A binder for this putative transcriptional regulator from Enterobacteriaceae faced a largely helical surface on which aliphatic and aromatic side chains lay among charged and amide groups. The chemical problem was to cover the hydrophobic parts without leaving polar groups buried and unpaired.

Target sequence: MQREDVLGEALKLLELQGIANTTLEMVAERVDYPLDELRRFWPDKEAILYDALRYLSQQIDVWRRQLMLDETQTAEQKVAGTLSGVIGVR

Starting nanobody sequence: QVQLQESGGGLVQAGGSLRLSCAASGNTGLIIGSGWYRQAPGKERELVAGIVSLAGAGYADSVKGRFTISRDNAKNTVYLQMNSLKPEDTAVYYCAVRALPTRGSGGNEQYWGQGTQVTVSS

Folding the sequences together gives this model.
Amino acid sequence: MQREDVLGEALKLLELQGIANTTLEMVAERVDYPLDELRRFWPDKEAILYDALRYLSQQIDVWRRQLMLDETQTAEQKVAGTLSGVIGVR
Amino acid sequence: QVQLQESGGGLVQAGGSLRLSCAASGNTGLIIGSGWYRQAPGKERELVAGIVSLAGAGYADSVKGRFTISRDNAKNTVYLQMNSLKPEDTAVYYCAVRALPTRGSGGNEQYWGQGTQVTVSS
């Protein structure tokens, strides 16, 4: 089981049902991995969601710059703020 | 491996509309970004529209207000609705998709379609 696989499944859950309806247990079930073991890497929902959103941001950085032209700095800041602001909605 | 199939191009009169589709198949994993580029003869390929998971859509100034990008996750398909078409919109349109591999290799896999011709007559 790879870290990126777990974070990818967490991102799928976020996109499908949002932050409020996503739990660490659901992620563990999707990757077929014991919840207790998963908690050694991510103790709670906030930890895994933070890492998942950071992973997403890193994977799309080049794309975001290419897809969001001169408003990209402001849009980039808004996108990054939105992703980071998810922490406040825990 | 991701395979992209574009459709919806064609010949249309100025002021008309077309809807391009880009269906992704194969081992798609999580698609995190989709975009449409176009290339007119003698010009560089340019970004027209893009959509990023959890972040939304952006557009080139020349198409803002006329083109809309959207995505149907159930069909792994991205669309470009093109309205109020102008002869200047004539180009080969390419979709591009970035997906996370299921193995989590950390690879940024970007895939391109073969292109679909859009011709807008005056």

All structures and binding effects described here were computed, not measured. Residues were numbered sequentially along each chain, not by an antibody scheme. Each step mutated the working design, the best nanobody up to that point.

## Step 1: position 58

Mutating glycine 58 to aspartate was predicted to weaken binding relative to the starting design. This CDR2 glycine had grazed target Leu67, and the variant could not be placed reliably. A carboxylate may have been unwelcome beside that leucine, and glycine was retained.

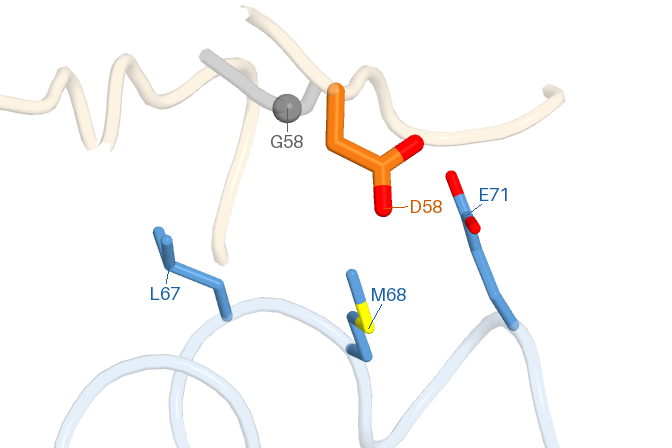
Glycine 58 to aspartate, with the old residue gray, the new one orange, and target Leu67, Met68 and Glu71 blue. These views use one predicted model apiece and draw its polar contacts as dashes; some don't hold up in repeat predictions, and the text doesn't count them.

## Step 2: position 56

Glycine 56 to leucine, also in CDR2, counted as a predicted loss and was discarded. The glycine had made no consistent target contact and the variant's position was uncertain, so contacts did not explain the result.

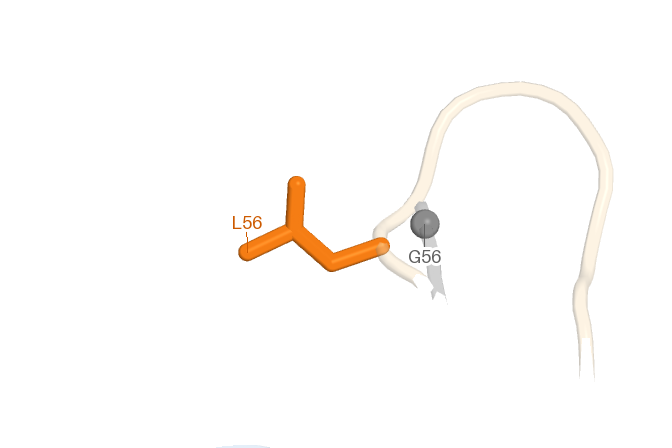
Glycine 56 to leucine, overlaid on the earlier pose, with no target residue close enough to draw.

## Step 3: positions 29 and 59

The variant combining glycine 29 to aspartate with tyrosine 59 to tryptophan was expected to bind more tightly, and became the working design. In CDR1, Asp29 lightly met the oppositely charged target Lys12, where glycine had lacked a steady partner. In CDR2, tyrosine's faint contact with target Leu67 gave way to a hydrogen bond between the backbones of Trp59 and target Met68. Neither mutation could be credited alone.

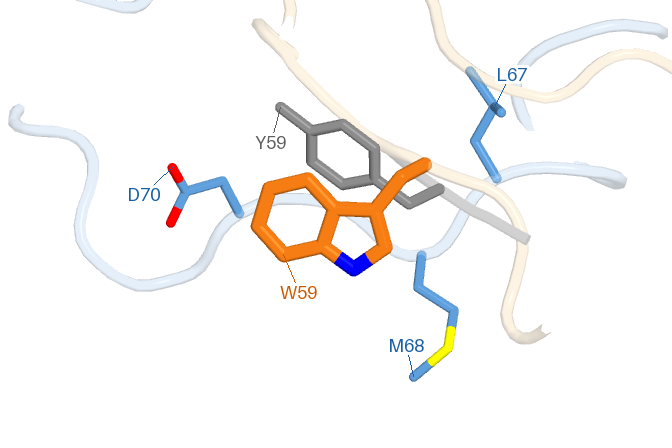
Tyrosine 59 to tryptophan in the new pose, with target Leu67, Met68 and Asp70.

## Step 4: position 98

Arginine 98 to valine gave a predicted gain in affinity and was kept. The CDR3 arginine had rested against target Trp63 and hydrogen-bonded to the backbone of target Gln59. Valine lay against target Ile60 and Trp63, suggesting that a compact nonpolar group suited this patch better than a long, charged one. The pose also shifted: binder Asn108 gained a hydrogen bond to the Gln59 backbone, while binder Leu47 lost its packing against target Gln66 and binder Gln110 its hydrogen bond to Trp63.

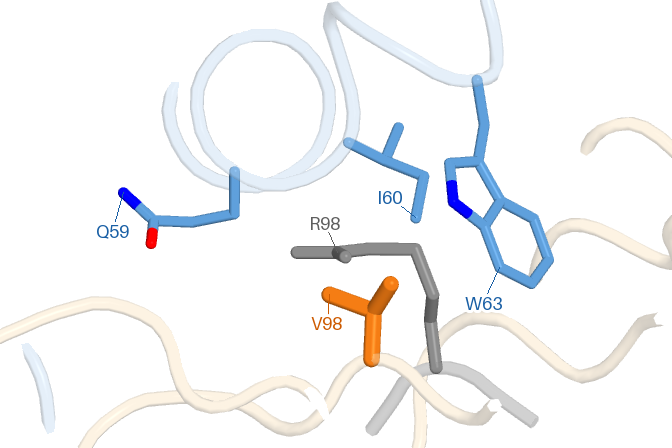
Arginine 98 to valine, with target Gln59, Ile60 and Trp63.

## Step 5: positions 55 and 100

With alanine 55 to proline and leucine 100 to phenylalanine, modelled engagement was severely impaired, and both were dropped. Ala55 in CDR2 had contacted target Val89, and Leu100 in CDR3 had lain against target Tyr55 and Gln59. No dependable complex emerged. Proline's rigidity, phenylalanine's bulk or both could have been responsible.

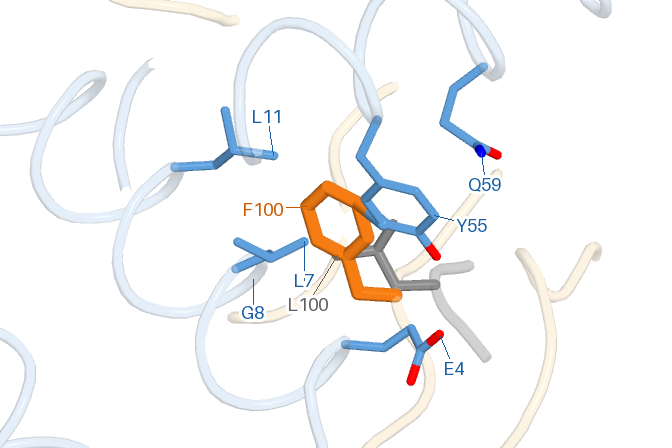
Leucine 100 to phenylalanine, with target residues including Leu11, Tyr55 and Gln59.

## Step 6: position 108

The asparagine 108 to aspartate variant was predicted to bind less strongly than the working design and was set aside. The CDR3 asparagine had formed hydrogen bonds with target Gln59, including its backbone, whereas aspartate held no lasting contact. A likely reason was that a carboxylate cannot donate hydrogen bonds and is costly to remove from water.

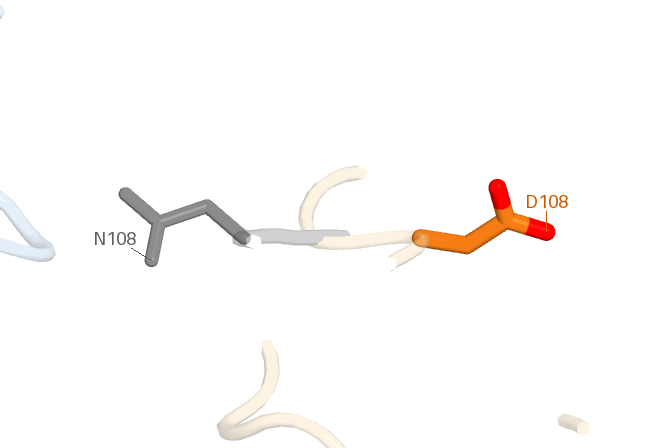
Asparagine 108 to aspartate in the new pose, with no target residue near enough to draw.

## Step 7: position 50

Glycine 50 to isoleucine was rejected as a large predicted loss. This CDR2 glycine had skimmed target Trp63 and Leu67, and the variant found no convincing placement. Despite those hydrophobic neighbors, there was probably no room for a branched side chain.

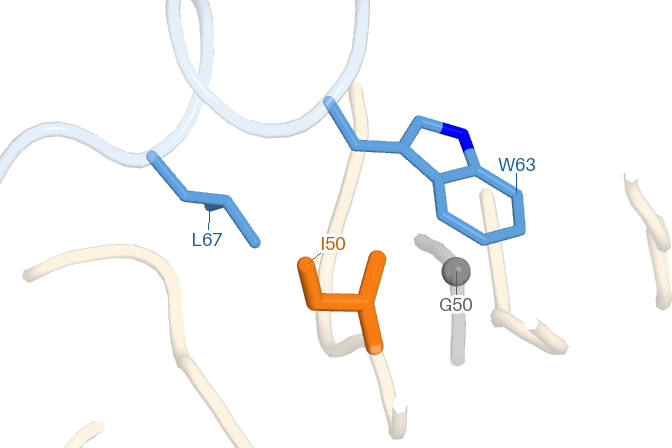
Glycine 50 to isoleucine, with target Trp63 and Leu67.

## Step 8: position 98

The valine 98 to phenylalanine variant was expected to bind far less tightly, so valine stayed. Its fit against target Ile60 and Trp63 gave way to an uncertain pose. Since valine outperformed both arginine and phenylalanine, size appeared to matter here and hydrophobicity alone seemed insufficient.

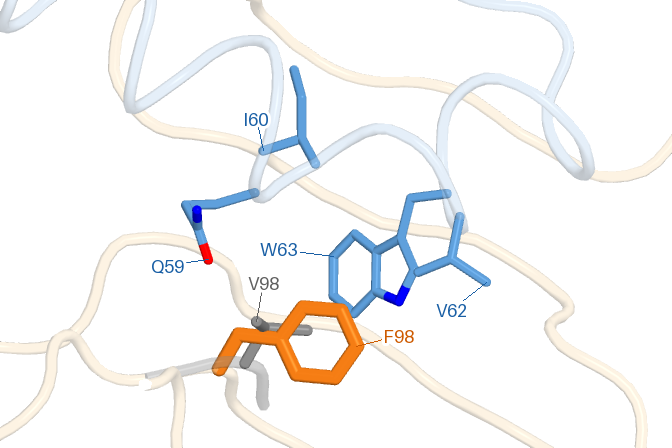
Valine 98 to phenylalanine, with target Gln59, Ile60, Val62 and Trp63.

## Step 9: position 33

Glycine 33 to isoleucine caused a large drop in predicted affinity and was discarded. The CDR1 glycine had sat just within reach of target Ile60 and Trp63, and the variant could not be positioned with confidence. Added bulk may have blocked close approach to that helix.

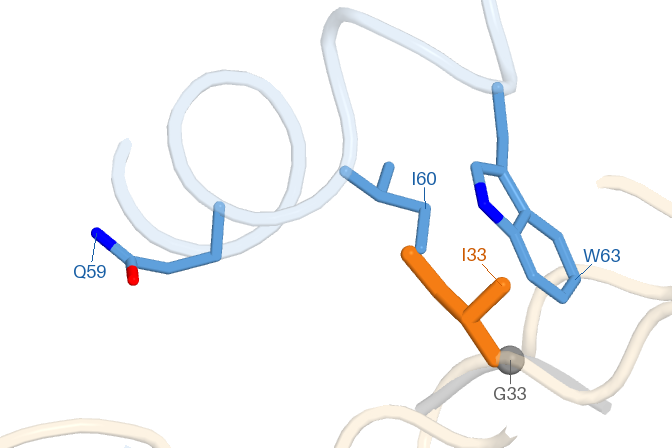
Glycine 33 to isoleucine, overlaid on the earlier pose, with target Gln59, Ile60 and Trp63.

## Step 10: position 58

When glycine 58 to aspartate was repeated on the updated working design, modelled engagement was severely impaired. The glycine, again retained, now brushed target Leu67, Met68 and Leu69, while the variant lacked a reliable pose. That nonpolar loop plausibly offered neither space nor a partner for the charge.

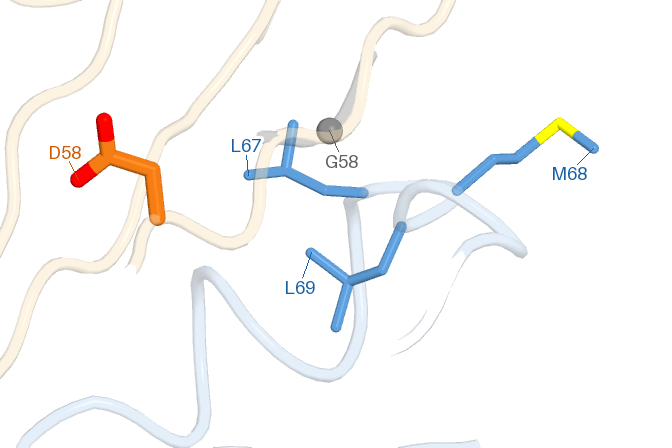
Glycine 58 to aspartate, overlaid on the earlier pose, with target Leu67, Met68 and Leu69.

## Step 11: position 54

The leucine 54 to valine variant was predicted to bind less strongly and was not kept. Leucine in CDR2 had packed against target Leu14, Glu15 and Leu56. Valine kept both leucine contacts but lost Glu15, presumably because it was shorter.

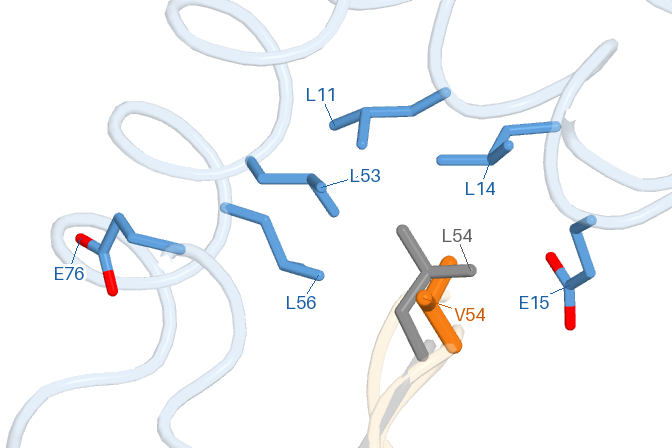
Leucine 54 to valine, with target residues including Leu14, Glu15 and Leu56.

## Step 12: position 54

Leucine 54 to serine ranked as a large predicted loss, and leucine remained. No trustworthy arrangement replaced its packing against target Leu14, Glu15 and Leu56. Together with valine's milder loss, this suggested that the position needed both reach and hydrophobic surface.

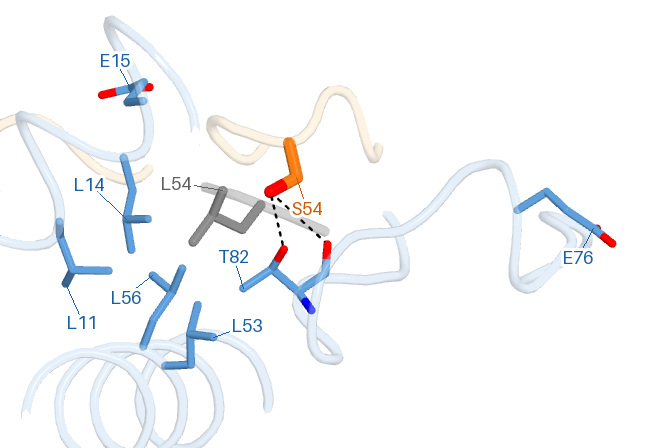
Leucine 54 to serine, with target residues including Leu14, Glu15 and Leu56.

## Step 13: position 52

The valine 52 to isoleucine variant was expected to bind more tightly and was carried forward. Valine in CDR2 had rested on target Ile60, and isoleucine reached target Trp63 as well, its extra carbon probably filling spare space. Binder Asn108 also gained a hydrogen bond from its backbone to target Gln59.

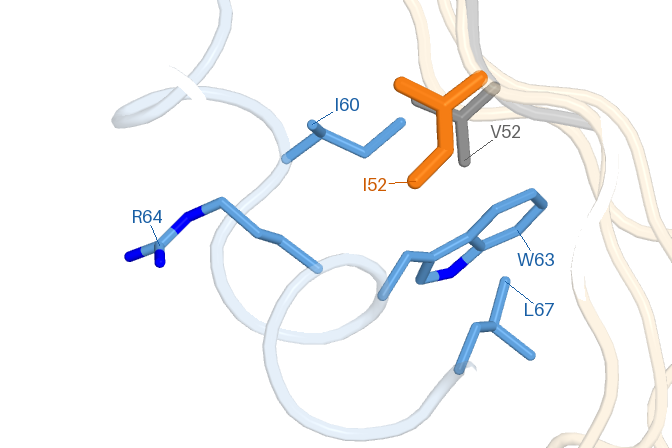
Valine 52 to isoleucine, with target Ile60, Trp63, Arg64 and Leu67.

## Step 14: position 52

Isoleucine 52 to tyrosine sharply lowered predicted affinity and was rejected. Isoleucine had fitted against target Ile60 and Trp63, whereas tyrosine left the binding mode unresolved. A space that accepted one more carbon apparently could not hold a phenolic ring.

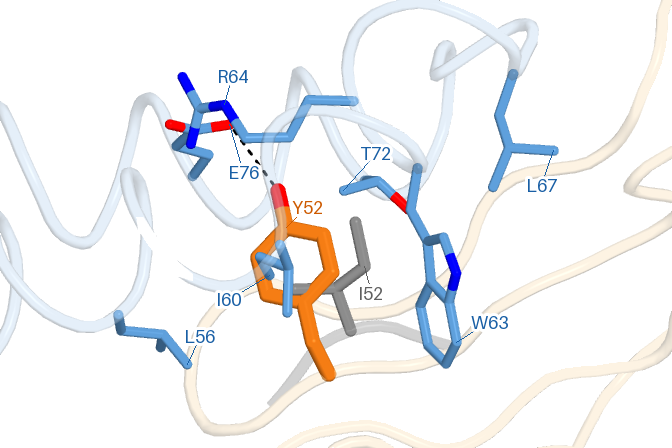
Isoleucine 52 to tyrosine, with target residues including Ile60, Trp63 and Arg64.

## Step 15: position 55

With alanine 55 to methionine, modelled engagement was roughly preserved. Alanine by then only grazed target Leu69, while methionine lay against target Leu56, Ser57 and Arg64. The contacts did not explain why this added packing brought no clear benefit, and alanine stayed.

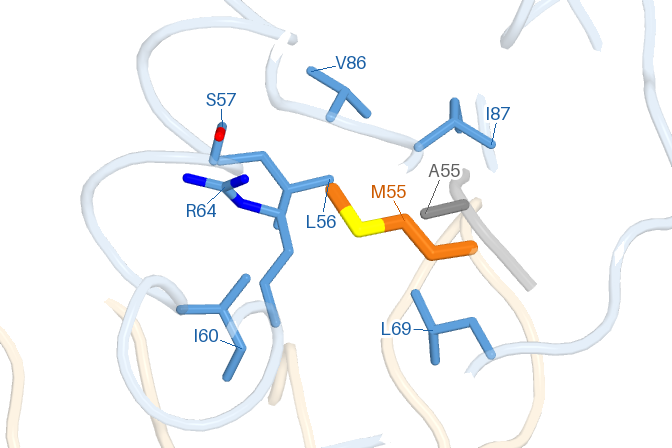
Alanine 55 to methionine, with target residues including Leu56, Ser57 and Arg64.

## Step 16: position 34

The serine 34 to tryptophan variant was predicted to bind about as strongly as the working design, which kept serine. Either residue at this CDR1 position made only marginal contact with target Trp63, so the large ring seemed to add little to the interface.

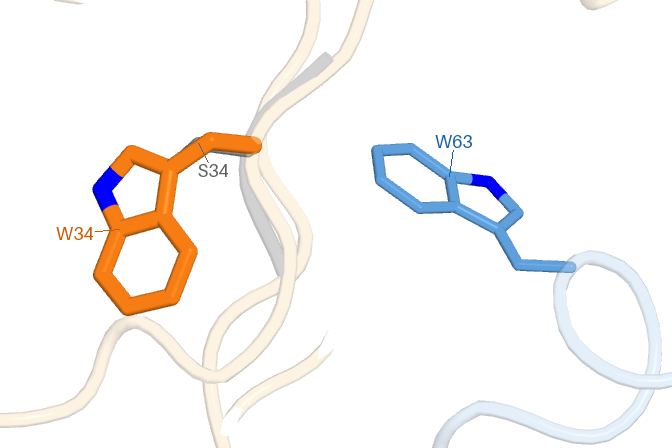
Serine 34 to tryptophan, with target Trp63.

## Step 17: position 58

Glycine 58 to tryptophan counted as a large predicted loss and was dropped. Glycine had skirted target Leu67, Met68 and Leu69, and the variant had no well-defined placement. Since acidic and aromatic replacements both failed, the position probably depended on glycine's small size or backbone freedom.

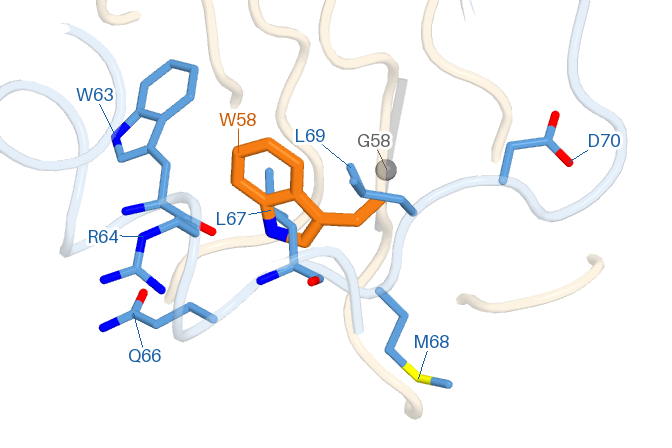
Glycine 58 to tryptophan, overlaid on the earlier pose, with target residues including Leu67, Met68 and Leu69.

## Step 18: positions 30 and 108

The variant pairing leucine 30 to serine with asparagine 108 to alanine was expected to bind more tightly and was adopted. In CDR1, serine only brushed target Lys12, as leucine had. Ala108 gave up asparagine's hydrogen bond to the backbone of target Gln59, but kept its own backbone bond and packing with that residue. Elsewhere, binder Asp29 settled against Lys12, and the backbone of binder Gly104 gained a hydrogen bond to target Asp5. These indirect gains may have driven the improvement, but the two mutations were not tested separately.

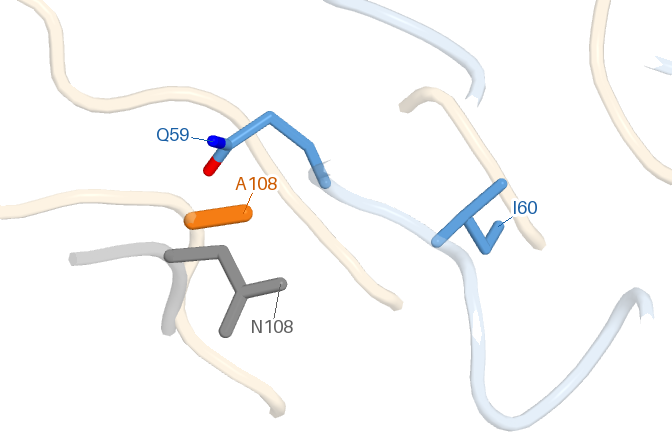
Asparagine 108 to alanine, with target Gln59 and Ile60.

## The resulting design

The design from step 18 was the best overall, with far better predicted binding than the start and a confidently modelled interface. It carried Asp29, Ser30, Ile52, Trp59, Val98 and Ala108.

Final sequence: QVQLQESGGGLVQAGGSLRLSCAASGNTDSIIGSGWYRQAPGKERELVAGIISLAGAGWADSVKGRFTISRDNAKNTVYLQMNSLKPEDTAVYYCAVVALPTRGSGGAEQYWGQGTQVTVSS

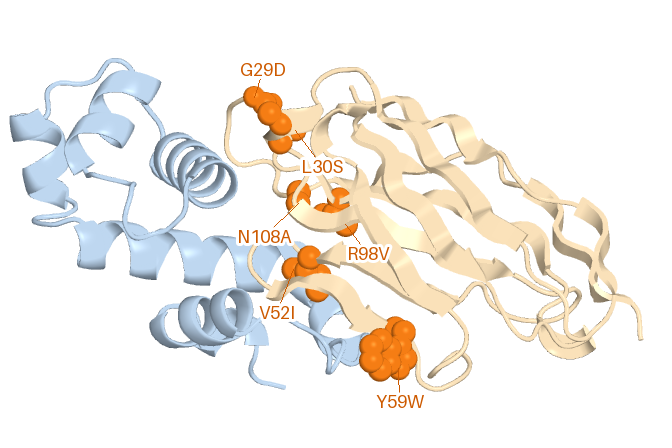
The final complex, with the target pale blue, the binder pale orange and side chains that differ from the start as orange spheres.

## What the predictions favored

The predictions favored a closely fitted aliphatic core on target Ile60 and Trp63, built from binder Ile52 and Val98 and flanked by Ile32 and Leu47. Binder Leu54 covered target Leu14 and Leu56, and binder Leu100 covered target Tyr55 and Gln59.

Polar contacts surrounded this core. Binder Asp29 formed a salt bridge with target Lys12, binder Ser53 hydrogen-bonded to target Glu15, and binder Tyr37 and Gln110 did so to target Trp63. The backbones of binder Ala57, Trp59, Gly104 and Ala108 bonded to target Asp70, Met68, Asp5 and Gln59, respectively.

In the binder, the predictions favored keeping glycine at positions 33, 50, 56 and 58. They disfavored aromatic rings at 52 and 98, shorter side chains at 54, aspartate at 108, and proline at 55 combined with phenylalanine at 100.